# Reading a nanobody interface on EPS8L2

The target was a segment of human epidermal growth factor receptor kinase substrate 8-like protein 2 (EPS8L2).

Target sequence: MHETSQYHVQHLATFIMDKSEAITSVDDAIRKLVQLSSKEKIWTQEMLLQVNDQSLRLLDIESQEELEDFPLPTVQRSQTVLNQLRYPSVLLLVCQDSEQSKPDVHFFHCDEVEAELVHEDIESALADCRLGKKMRPQTLKGHQEKIRQRQSILPPP

The binder was a nanobody, with starting sequence: EVQLVESGGGLVQPGGSLRLSCAASGFTFKNYAMSWVRQAPGKGLEWVATIWQSGGYTDYVDSVQGRFTISRDNAKKSLYLQMNSLRAEDTAVYYCAREPFRHYGSKLYFDKRGQGTLVTVSS

The two are predicted to dock like this:
Amino acid sequence: MHETSQYHVQHLATFIMDKSEAITSVDDAIRKLVQLSSKEKIWTQEMLLQVNDQSLRLLDIESQEELEDFPLPTVQRSQTVLNQLRYPSVLLLVCQDSEQSKPDVHFFHCDEVEAELVHEDIESALADCRLGKKMRPQTLKGHQEKIRQRQSILPPP
Amino acid sequence: EVQLVESGGGLVQPGGSLRLSCAASGFTFKNYAMSWVRQAPGKGLEWVATIWQSGGYTDYVDSVQGRFTISRDNAKKSLYLQMNSLRAEDTAVYYCAREPFRHYGSKLYFDKRGQGTLVTVSS
């Protein structure tokens, strides 16, 4: 049984993994992040990354309001990215639920606990999930409803 | 509890000006990019303008570029939209909106918005 852990992280970027964005692999996303870092300032955002037995959650530092929820079955990949940027310890997550036609890749700088340790905790939670602990339908349904609500705001022309 | 409360809307003649305000509470305002979005009668939501956390970057939809100015005061937890040279097509309910984190893709993601303030541009 996986216990809840929380990590202070800095969100760096989220990209859609889509051919139209020239991002069809994790390596493409890493190159895009490096490009953004080299040419313009990445606007980092402090948050908490919570690992529990059902999901990975992004929380506001002060209020602990949930900013995003990634049910464990929707997490396709966790990977470290070391020394590629001015950030020595970076974690990436690839997430896609059944309502998404393309996955997202999320990048975090791990400034308190090294990304490898956060990654190992996430991998442990994923392994426990695969061994028979199933996400409850309400959790998955709630995540899908948030996705629909966010897509109601039109992009800039 | 996160709250965004818009104010400053009203009836104004074409060519006039209005200044919208948004009071934020329940979160660390300075940590979030903020936007104005609007909804004209019978239409969907349209993005109007965005300002990054420090105020150092702003962007606007083409139809308001040069007429509207987005600004913020992080100490007062407030977002503003100065609207000049108003036109009939600017008539809409205007919403203050929060971007939860930086997402690069075909759509902007806003997780919170206020109840809106009505701007009517009419003779």

The site on the target included a strand from His11 to Ile16, the surface around Trp43, an acidic stretch from Asp60 to Glu68, and the C-terminal tail. Both chains are numbered sequentially, without an antibody numbering scheme. Every structure here was predicted, and every outcome was inferred from those models rather than measured. Each variant was built on and compared with the best design so far, called the reference.

## 1. His103Thr

In the binder's CDR3 loop, His103 lay against target Thr14 and Asp104 and hydrogen-bonded to the latter. With threonine there, the variant came out far behind in the prediction. It could not be placed reliably on the target, perhaps because threonine was too short to reach the aspartate.

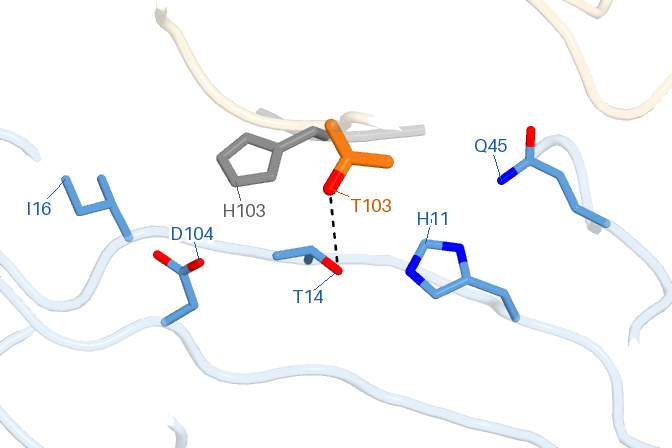
His103Thr, with the old side chain gray, the new one orange, and target residues including Thr14 and Asp104 blue. In every panel, a dashed line is a polar contact in that particular model; the discussion ignores those that don't recur across predictions.

## 2. Phe101Ser

Nearby in CDR3, Phe101 touched target His11, Thr14 and Glu68. Serine was computed to be strongly unfavorable. No dependable model of the complex emerged, suggesting that a small polar group could not replace the ring's broad packing surface.

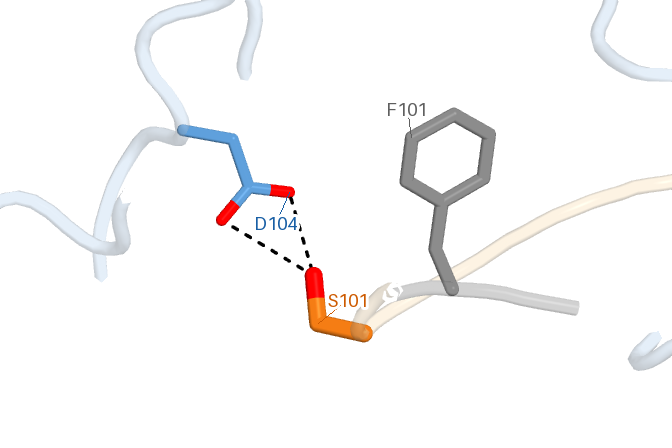
Phe101Ser and target Asp104, with the earlier binder overlaid on the new pose.

## 3. Gly105Trp

Gly105 in CDR3 only grazed target Ile16. The tryptophan variant was far inferior by the score, and its placement was uncertain. There may have been no room for an indole, or the loop may have needed backbone angles that glycine adopts most easily.

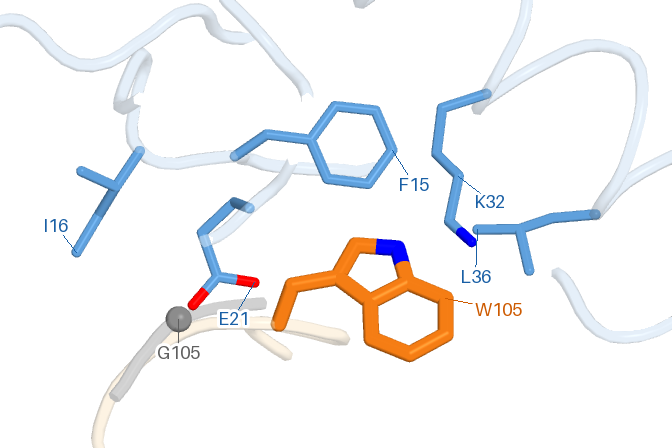
Gly105Trp among target Phe15, Ile16, Glu21 and Leu36.

## 4. His103Tyr

This change put tyrosine in place of the histidine that met target Thr14 and Asp104. It came out ahead in the prediction and became the reference. Tyr103 kept both contacts, including the hydrogen bond to Asp104, so the contacts alone did not explain the gain. Taken with the threonine result, it suggested a preference for an aromatic ring bearing a hydrogen-bond donor.

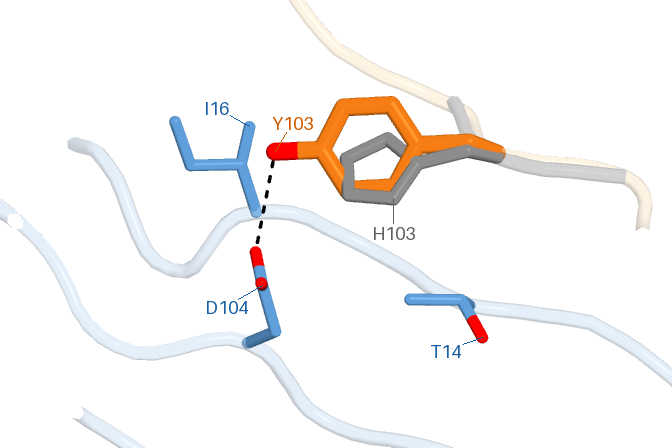
His103Tyr beside target Thr14, Ile16 and Asp104.

## 5. Ser106Trp

Ser106 in CDR3 made only glancing contact with target Ile16, Glu21 and Pro155. Tryptophan was computed to be unfavorable. It lay against target Ile16, Glu21, Arg148 and Gln149 and formed new hydrogen bonds, including one to Asp18. However, the binder shifted: its Thr28 lost packing with target Glu62, and its Trp52 left target Lys41 and Trp43. Accommodating the large ring probably cost more elsewhere than it gained locally.

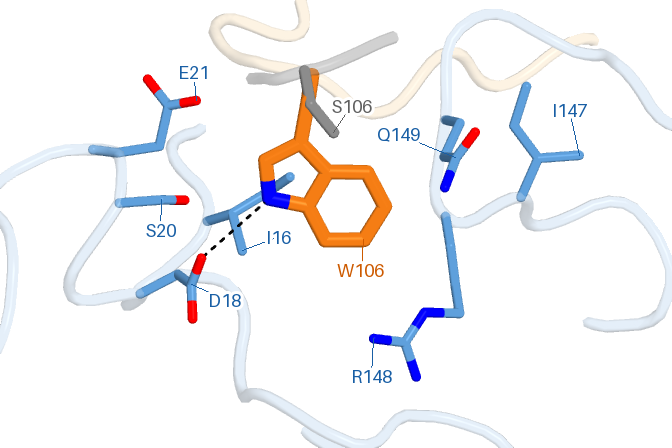
Ser106Trp with target Ile16, Asp18, Glu21, Arg148 and Gln149.

## 6. Trp52Gly

In the reference, Trp52 of CDR2 rested against target Lys41 and Trp43. Glycine proved inferior by the score. It scarcely reached Trp43, and although binder Tyr57 now met that ring, binder Tyr104 lost its hydrogen bond to the target Lys41 backbone. Removing the whole side chain may have left too little packing or too flexible a loop.

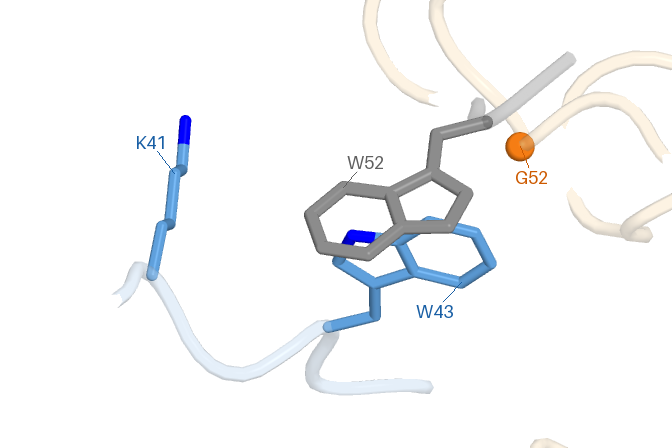
Trp52Gly next to target Lys41 and Trp43.

## 7. Trp52Ala

The same tryptophan, touching target Lys41 and Trp43, was next replaced by alanine. This change was computed to be favorable and joined Tyr103 in the reference. Ala52 stayed in contact with target Trp43, binder Thr50 and Tyr57 closed in on it, and binder Tyr104 hydrogen-bonded to its backbone. A methyl group plausibly let these neighbors approach while preserving packing that glycine could not supply.

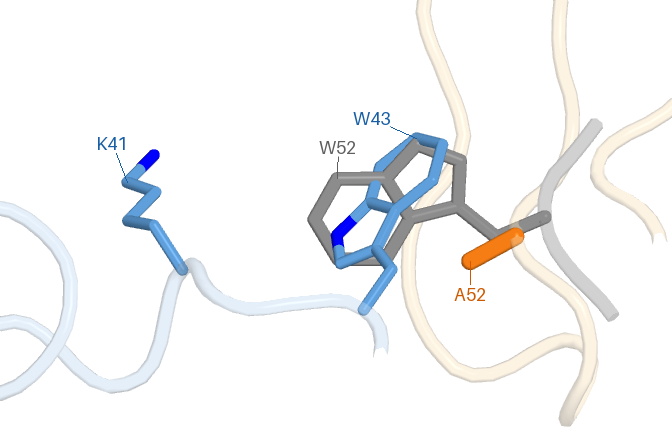
Trp52Ala next to target Lys41 and Trp43.

## 8. Tyr57Leu

Tyr57 in CDR2 now leaned on target Trp43. The leucine variant came out behind in the prediction. Leu57 still touched Trp43, but the binder moved, bringing framework residues onto target Leu154 while binder Trp47 and Lys107 lost contact with target Pro156 and Leu154, respectively. That rearrangement may account for the cost.

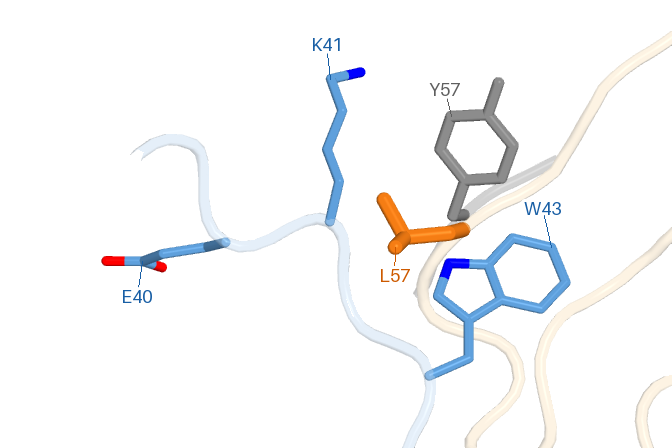
Tyr57Leu with target Glu40, Lys41 and Trp43.

## 9. Tyr57Lys

Lysine was another replacement for the tyrosine beside target Trp43. By the score, it was inferior. Lys57 retained that contact and added a hydrogen bond to the target Glu40 backbone, while binder Lys107 again lost target Leu154. The new bond may not have repaid the cost of partly shielding a charge from water.

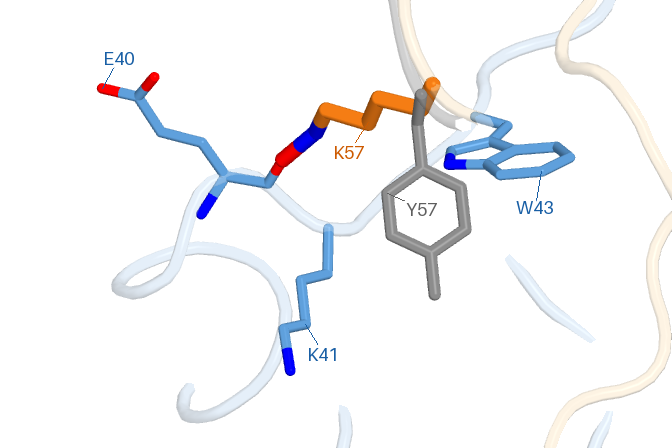
Tyr57Lys with target Glu40, Lys41 and Trp43.

## 10. Phe110Met

Late in CDR3, Phe110 sat against Ile153 of the target's tail. Methionine was computed to be unfavorable. It kept that contact, and others appeared elsewhere, leaving no obvious explanation. A rigid ring may simply have supported the tail better than a flexible chain.

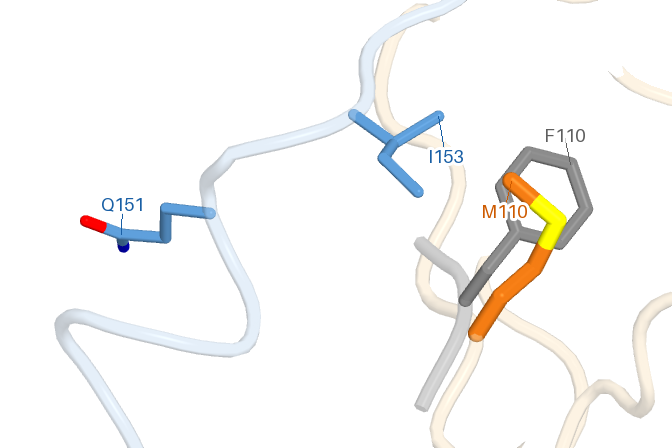
Phe110Met near target Gln151 and Ile153.

## 11. Tyr57Ser

Here the tyrosine adjoining target Trp43 gave way to serine. The variant came out slightly ahead in the prediction and became the reference. Ser57 still reached Trp43, and binder Lys30 gained a salt bridge with target Glu62. A small side chain may have eased the fit, but the margin was narrow, and size alone could not explain why tyrosine outranked leucine and lysine.

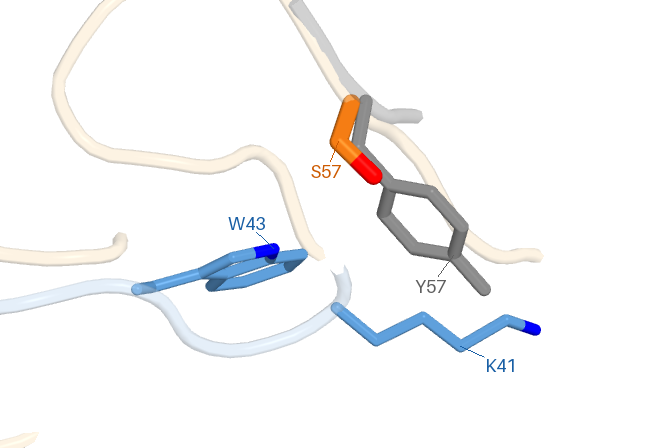
Tyr57Ser beside target Lys41 and Trp43.

## 12. Ser106Lys

By this stage, binder Ser106 hydrogen-bonded to target Glu21 through both its backbone and its side chain. Lysine was far inferior by the score and yielded no trustworthy placement. Although it could in principle pair with glutamate, this result and that for tryptophan suggested limited room here.

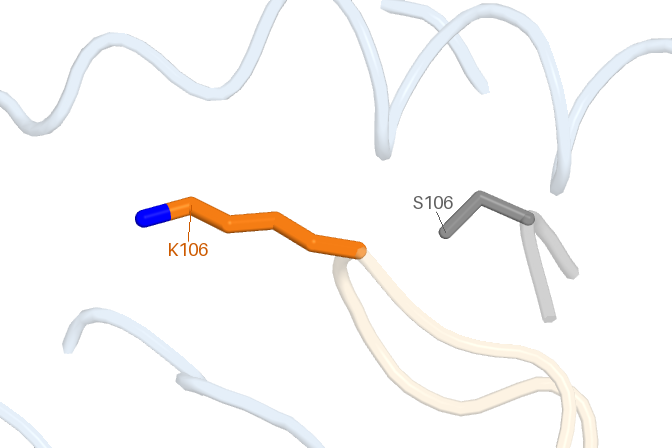
Ser106Lys, with the earlier binder overlaid on the new pose.

## 13. Gln53Tyr

Gln53 in CDR2 hydrogen-bonded to the backbone of target Thr44. Tyrosine came out behind in the prediction. It spread across target Trp43, Thr44 and Gln45 and hydrogen-bonded to Gln45 instead. The original bond may have been worth more than the added surface.

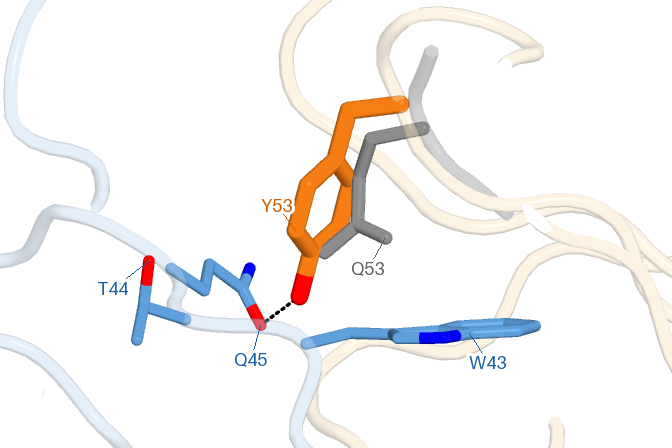
Gln53Tyr with target Trp43, Thr44 and Gln45.

## 14. Phe101Met

Binder Phe101 was now surrounded by target His11, Thr14, Leu58, Glu68 and His106. Methionine was computed to be strongly unfavorable, and the complex could not be modelled with confidence. Since serine had also fared poorly, the ring's shape probably mattered beyond its hydrophobicity.

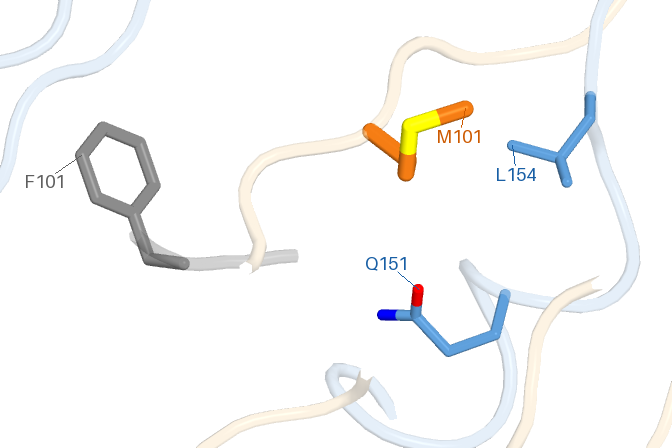
Phe101Met and target Gln151 and Leu154, with the earlier binder overlaid on the new pose.

## What the predictions favored

The best design was variant 11, carrying Trp52Ala, Tyr57Ser and His103Tyr. It was far superior to the start by the score, with a confidently predicted interface.

Final sequence: EVQLVESGGGLVQPGGSLRLSCAASGFTFKNYAMSWVRQAPGKGLEWVATIAQSGGSTDYVDSVQGRFTISRDNAKKSLYLQMNSLRAEDTAVYYCAREPFRYYGSKLYFDKRGQGTLVTVSS

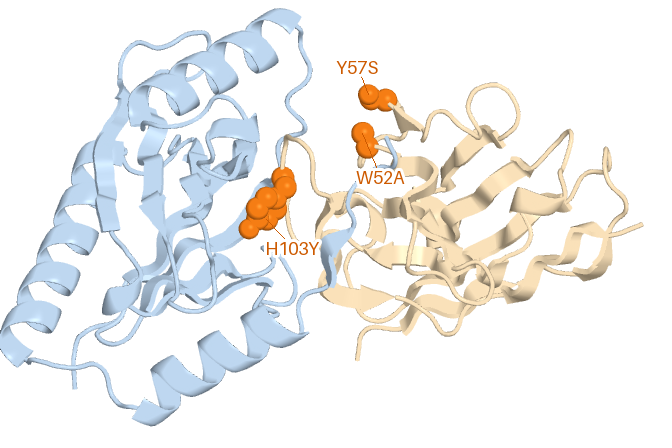
The final complex, with the target pale blue, the binder pale orange, and side chains that differ from the start as orange spheres.

CDR3 carried much of the modelled interface. Its Arg102 and Tyr104 formed backbone hydrogen bonds with target Thr14, while its Leu108 and Phe110 did so with the target's tail. In this loop, the predictions favored phenylalanine at 101 and 110, tyrosine at 103 to reach target Asp104, and small residues at 105 and 106.

Around target Trp43, they favored a compact CDR2: alanine at 52, a hydrogen-bonding glutamine at 53 and, narrowly, serine at 57. Binder Lys30 and Arg98 paired with target Glu62 and Glu65, though neither was varied.

The predictions argued against removing the rings at binder positions 101, 103 and 110, adding bulk at 105 or 106, cutting 52 down to glycine, or placing leucine or lysine at 57. Extra contacts alone were a poor guide to predicted binding.